# Interface edits in a minibinder against a NusG family protein

The target was the transcription termination/antitermination NusG family protein from Eubacteriales.

Target sequence: MKWYVLQVMTGMEDQIRKQLAHKGIHASVPHEMRVLRSGGKWLQREYILIPSYVFVQIDYTAALFYVLKETSGIIKLLGNGGQPSPLSPNEEDWIITWENPLEPSTVRFVEMGGYQVISGPLTGQNIKILKIDRHRRRAKVEISILGKPKITYLSLEVLKEF

Starting binder sequence: MDAEELLENVKRIKKMFKENLGDEQFFENFMSLLSEIYEVVGKEDKKEVKDLLKEVDEIENSDDEDDEDMYEKFLKVLDKAIKLLEKAAKR

This is the structural model for those sequences.
Amino acid sequence: MKWYVLQVMTGMEDQIRKQLAHKGIHASVPHEMRVLRSGGKWLQREYILIPSYVFVQIDYTAALFYVLKETSGIIKLLGNGGQPSPLSPNEEDWIITWENPLEPSTVRFVEMGGYQVISGPLTGQNIKILKIDRHRRRAKVEISILGKPKITYLSLEVLKEF
Amino acid sequence: MDAEELLENVKRIKKMFKENLGDEQFFENFMSLLSEIYEVVGKEDKKEVKDLLKEVDEIENSDDEDDEDMYEKFLKVLDKAIKLLEKAAKR
């Protein structure tokens, strides 16, 4: 079995993952945990890291493709040259790591506006950091999926100095 | 995605944004589609997509304390994107 990428309608990622699981198809939608204040309460919410993408672990056949198309909201399997393409081994490594909700990365800010990534998802070799927003505690990042850049956001925490 | 699929997606983002009190997730969802929007619009409209990117950059870099102002600015961006995609889908 190999990992493939389904492109889906935005907002249907978790619903589609659940429908695929019901059909015995292993699928992953990468999330991170964010803490929000709403209505006087602290809430934890899972945020989708790669919108419109559902990752599926399948032994691809044309017959399986027709089964996938029956699920409402599935647009296509991503690929090159008009055929679905599996993830590379390096891409599989980080997808497996991201099957569980991610915690924020830890970052230390240093003089002259520099930073050091101490731990967490931002240490991944699949990550190109485009911008760090210290105030919003977000990193705008680029990841490569099937050789194509995808922009997303990862949370960070500032390391407390002692 | 083609223009019609992108149009449906951006309309869904707008609906979810309004239903969820302007949650930043939907800003992030829209940002992930901008390069695809750029690819599907006609040559005459590519400058307008670049202008939308600048508007989004201004929203993202703002220390504006008025969340209601940022909410309205992003809704305007979504409406402009929808108009561009409606035009592209008719071609």

All structures and outcomes below were computed predictions, not laboratory measurements.

## N20->L, Q25->E, E28->D

The loop edit N20->L, with Q25->E and E28->D in helix 2, greatly reduced predicted binding relative to the starting binder. Q25 had rested against target Y47, and E28 had formed salt bridges with target R34 and R138. The mutant could not be placed reliably, leaving the cause unresolved.

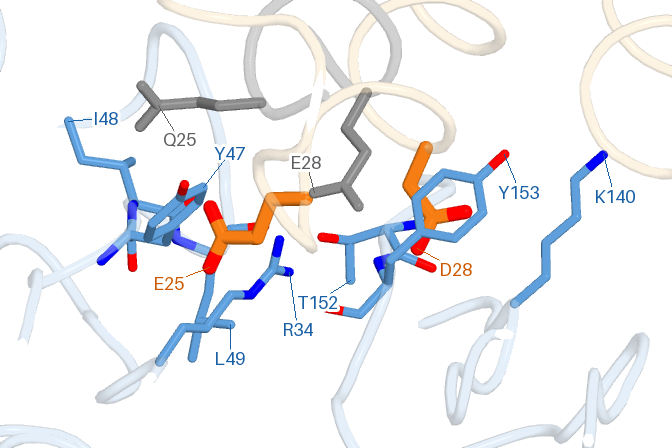
Binder edits E28->D and Q25->E on the earlier pose, with old side chains gray, new ones orange and target residues, including R34, Y47 and Y153, blue. Each close-up shows one of several predicted models, with close polar atoms joined by dashes; the description keeps to bonds found in a majority of the models.

## D23->W, Q25->W, M70->D

Predicted affinity decreased sharply with D23->W, Q25->W and M70->D. Loop residue D23 and nearby Q25 had both engaged target Y47, while M70 in helix 4 only grazed target R136. No dependable pose emerged, perhaps because two indole rings crowded one site. The starting binder remained the running best.

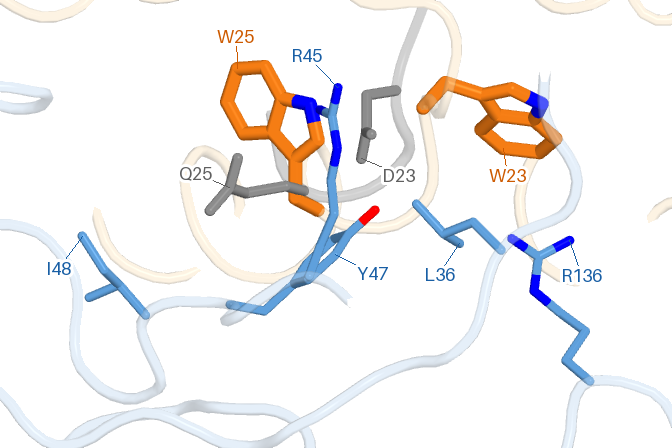
Q25->W and D23->W, overlaid on the earlier pose near target R45, Y47 and I48.

## E28->M, N29->A, D63->Y

Together, E28->M, N29->A and D63->Y improved predicted binding, and this mutant became the running best. In a shifted pose, binder position 28 exchanged its salt bridges for packing against target I151, and the smaller A29 still met target P51. Loop residue Y63 brushed target R136. A more nonpolar helix 2 may have suited this surface, although no edit was tested alone.

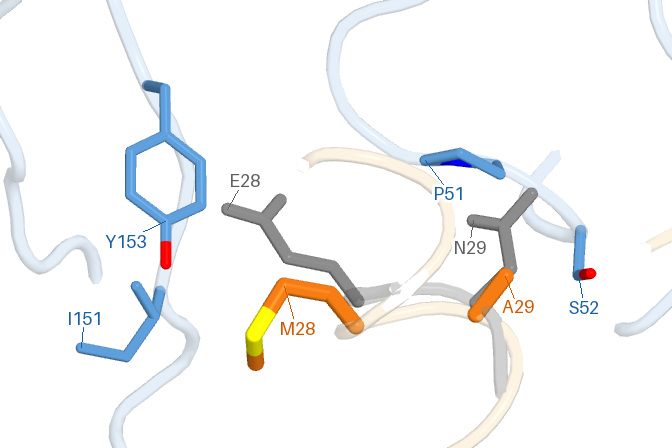
E28->M and N29->A near target P51, I151 and Y153, with the old binder overlaid on the new pose.

## F26->P, S32->F

With F26->P and S32->F in helix 2, predicted affinity increased, and both edits were carried forward. S32 had by then only skimmed target K150, whereas F32 lay against target I50, P51, Y53 and K150. Covering this largely hydrophobic patch plausibly helped. P26 made no lasting contact, but proline can reshape a helix, and the pose moved again.

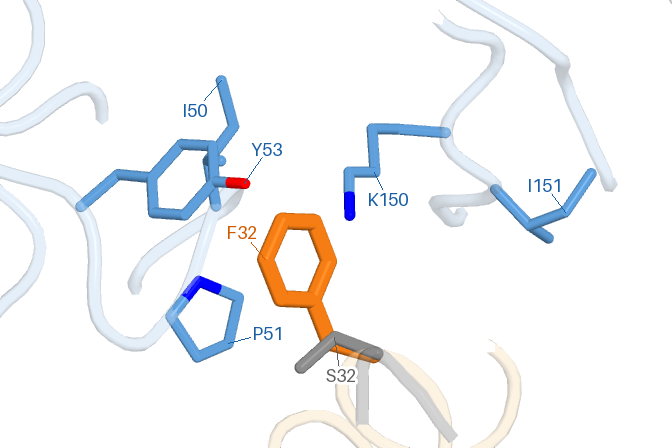
S32->F beside target I50, P51, Y53 and K150, with the old binder overlaid on the new pose.

## E24->K, A29->M, E60->K

The mutant carrying E24->K, A29->M and E60->K showed greatly reduced predicted binding. E24 in helix 2 had paired with target R34, R136 and R138, and E60 in helix 3 had contacted target R136 and Y153. No reliable pose was found. The lysines were probably repelled by this basic surface, and methionine may have crowded target P51.

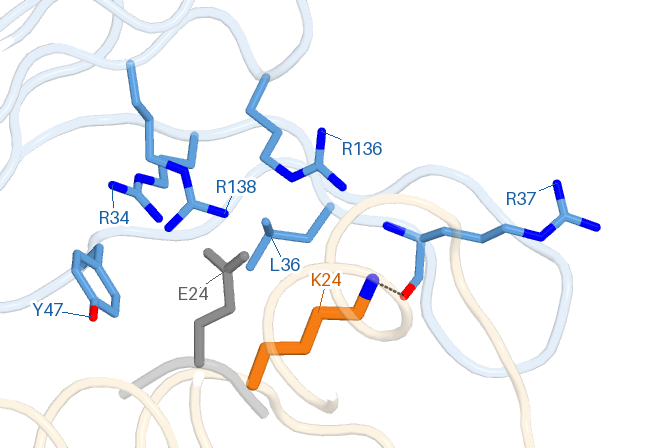
E24->K with target R34, Y47, R136 and R138.

## E36->W, E65->I

E36->W in helix 2 and E65->I in a loop caused a large decrease in predicted affinity. Tryptophan gave up the hydrogen bond from E36 to target Q7 and leaned on target Y53 and K150 instead. Binder position 65 stayed peripheral. The added packing apparently could not replace the polar contact.

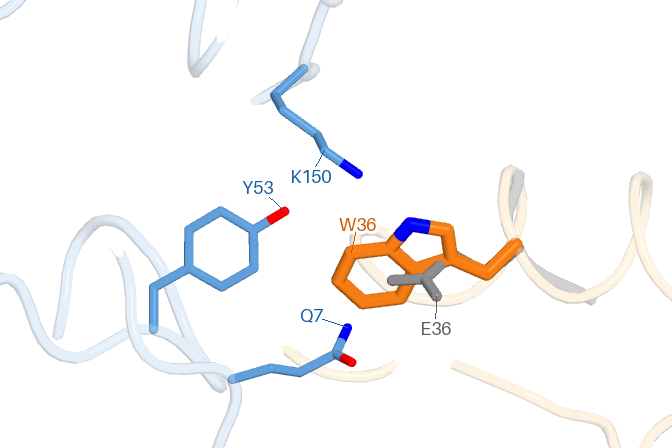
E36->W among target Q7, Y53 and K150.

## R12->E, D23->Y, A29->E, E65->Q

Predicted binding was much reduced by R12->E, D23->Y, A29->E and E65->Q. R12 in helix 1 had hydrogen-bonded to the backbone of target T10, and D23 had paired with target R45. The mutant lacked a credible pose. Losing these contacts, or putting a charge against target P51 where A29 had sat, could each have contributed.

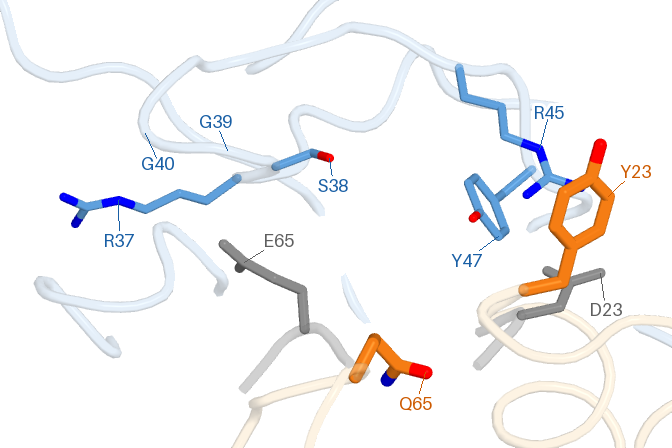
D23->Y and E65->Q, overlaid on the earlier pose near target S38, R45 and Y47.

## E8->D, E24->P, E60->D

Predicted affinity decreased with E8->D, E24->P and E60->D. The shorter D8 in helix 1 scarcely reached target M9, against which E8 had packed. P24 still touched target Y47 but could not pair with the target arginines. A new salt bridge from D60 to target R138 seemingly did not cover these losses.

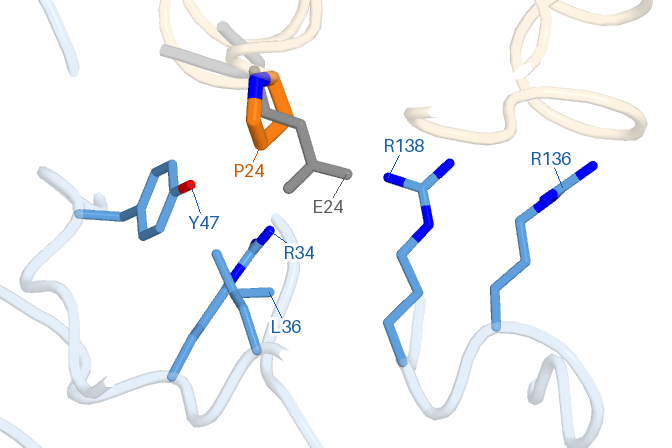
E24->P near target R34, Y47, R136 and R138.

## R12->H, Q25->W, N61->E

Combining R12->H, Q25->W and N61->E reduced predicted binding. W25 kept the glutamine's contacts and extended to target T10, G11, E13 and P51, while E61 in helix 3 turned a hydrogen bond with target K131 into a salt bridge. However, H12 lost the arginine's bond to target T10 and its packing against target M9 and M12, which may have outweighed the gains.

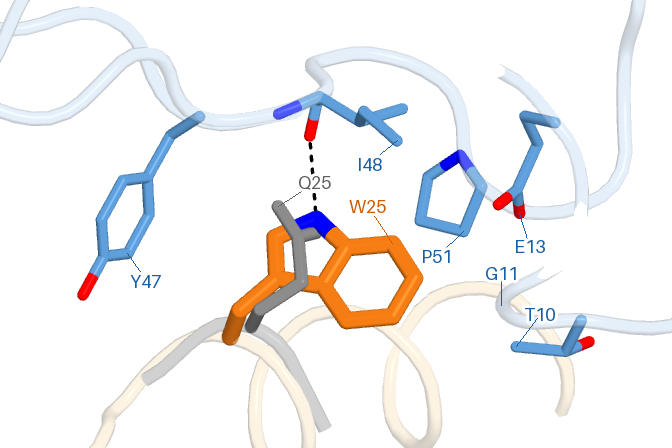
Q25->W with target T10, G11, E13, Y47, I48 and P51.

## M1->F, N20->E, L33->K

A decrease in predicted affinity followed M1->F, N20->E and L33->K. E20 gained a salt bridge to target R45, and K33 in helix 2 a hydrogen bond to target S52. Yet the N-terminal F1 left the methionine's site on target Q7 and I75, and binder E36 also released target Q7. Uncovering that strand was a possible cause.

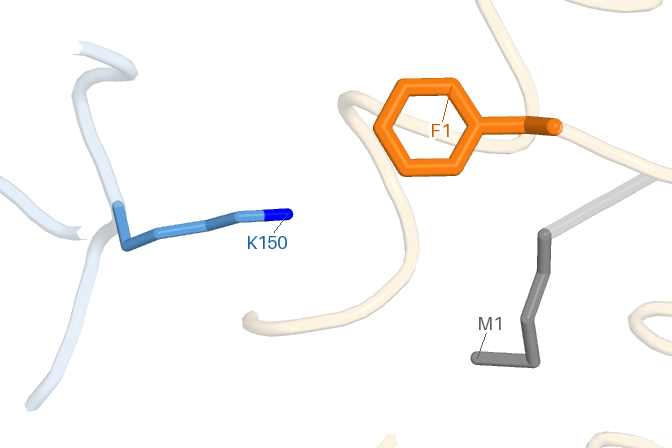
M1->F and target K150, with the old binder overlaid on the new pose.

## N9->L, M16->S

The helix 1 edits N9->L and M16->S strongly reduced predicted binding. N9 had hydrogen-bonded to both the backbone and side chain of target T10, and M16 had covered target G11. The mutant's placement was uncertain. Leucine's side chain cannot form hydrogen bonds and serine offers little packing, so either edit may have mattered.

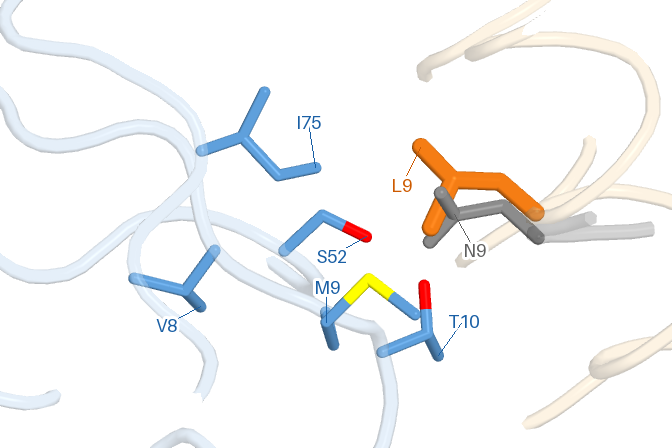
N9->L near target M9, T10 and S52.

## I13->H, D23->I

With I13->H and D23->I, predicted affinity decreased steeply. H13 in helix 1 still rested on target T10, but I23 lost the aspartate's salt bridge to target R45. The pose changed, taking binder E24 away from the target arginines and close to the like-charged target D14. This poorer charge match probably contributed.

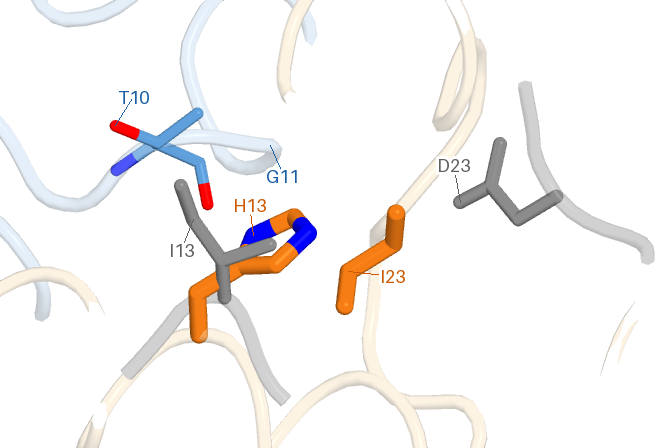
I13->H and D23->I with target T10 and G11, the old binder overlaid on the new pose.

## R12->S, E60->I

R12->S and E60->I gave reduced predicted binding. Serine preserved the bond to the backbone of target T10 but lost the packing against target M9 and M12. Isoleucine stayed against target Y153, without the former backbone hydrogen bond involving target R136. Length at binder position 12 and polarity at 60 may both have been useful.

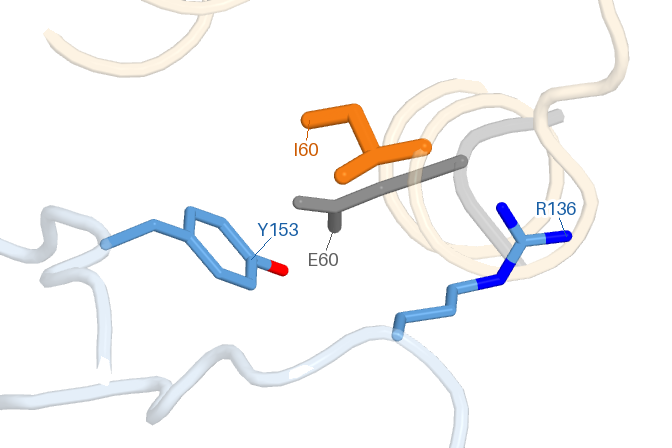
E60->I beside target R136 and Y153.

## M1->K, E5->Y, E36->F, E65->Q

For M1->K, E5->Y, E36->F and E65->Q, predicted binding was greatly reduced. Y5 in helix 1 spread over target Q7, V8, M9 and I75, where E5 had hardly engaged. K1 lost the methionine's contacts, however, and F36 traded the bond to target Q7 for packing against target K150. These losses echoed earlier mutants and may have dominated.

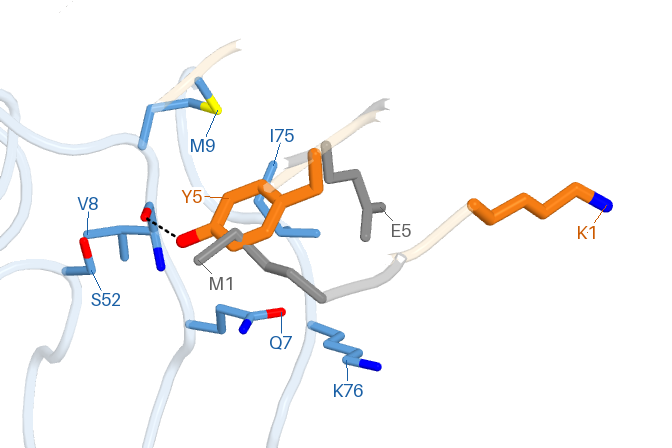
E5->Y and M1->K near target Q7, V8, M9 and I75.

## M16->Q, F32->I, L33->S, K46->P

Predicted affinity increased with M16->Q, F32->I, L33->S and K46->P, and all were kept. Q16 replaced packing against target G11 with a hydrogen bond to the backbone of target T10, and I32 covered the same patch as phenylalanine. Neither S33 nor P46, in helix 3, held a steady target contact. Binder M1 also gained a backbone hydrogen bond with target Q7. The new bonds may have helped, but the edits' effects could not be separated.

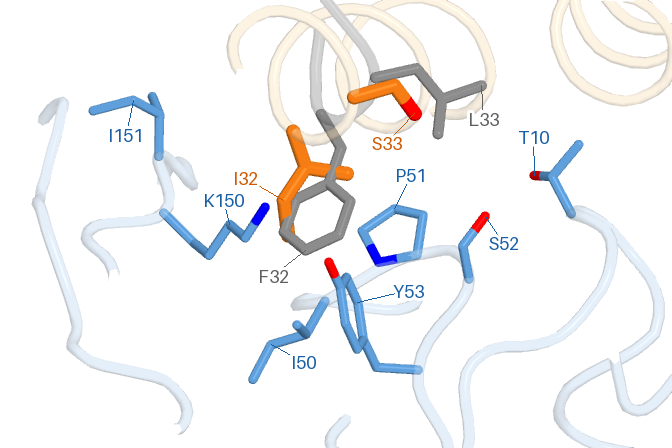
F32->I and L33->S with target T10, I50, P51, S52, Y53 and K150.

## Final design and what the predictions favored

The best design combined M16->Q, F26->P, E28->M, N29->A, S32->I, L33->S, K46->P and D63->Y. Its interface was modelled with confidence, and its predicted binding was greatly improved over the start.

Final binder sequence: MDAEELLENVKRIKKQFKENLGDEQPFMAFMISLSEIYEVVGKEDPKEVKDLLKEVDEIENSYDEDDEDMYEKFLKVLDKAIKLLEKAAKR

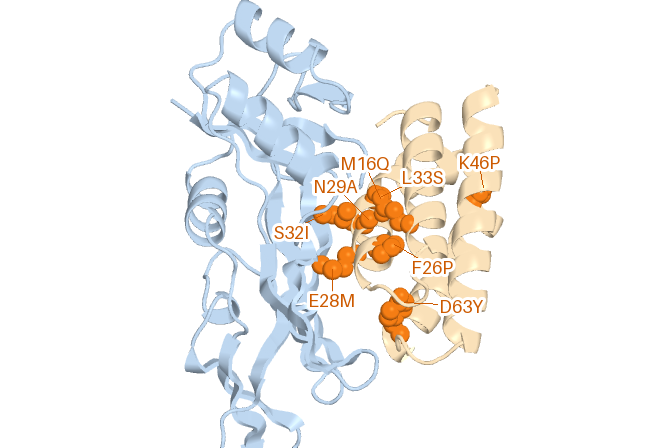
The final complex, with the target pale blue, the binder pale orange and side chains differing from the start as orange spheres.

Because edits always came in groups, these preferences remain inferences. The predictions favored a nonpolar face on binder helix 2: methionine at 28 against target R34 and L49, a small residue at 29 against target P51, and isoleucine or phenylalanine at 32 on target I50, P51, Y53 and K150. Binder F27 and M31 covered target Y153.

Around this face, they favored hydrogen-bond donors at binder positions 9, 12 and 16 for the backbone of target T10, binder M1 and E36 at target Q7, and binder Q25 along target Y47 and I48. Acidic binder residues matched the basic surface: D23 with target R45, E24 with target R34 and R138, and E60 with target K140.

The predictions disfavored mutants that removed or reversed those charges, replaced binder M1, N9 or R12, enlarged binder A29, or put aromatic rings at binder positions 25 or 36. Added contacts elsewhere did not rescue mutants that replaced these anchoring residues.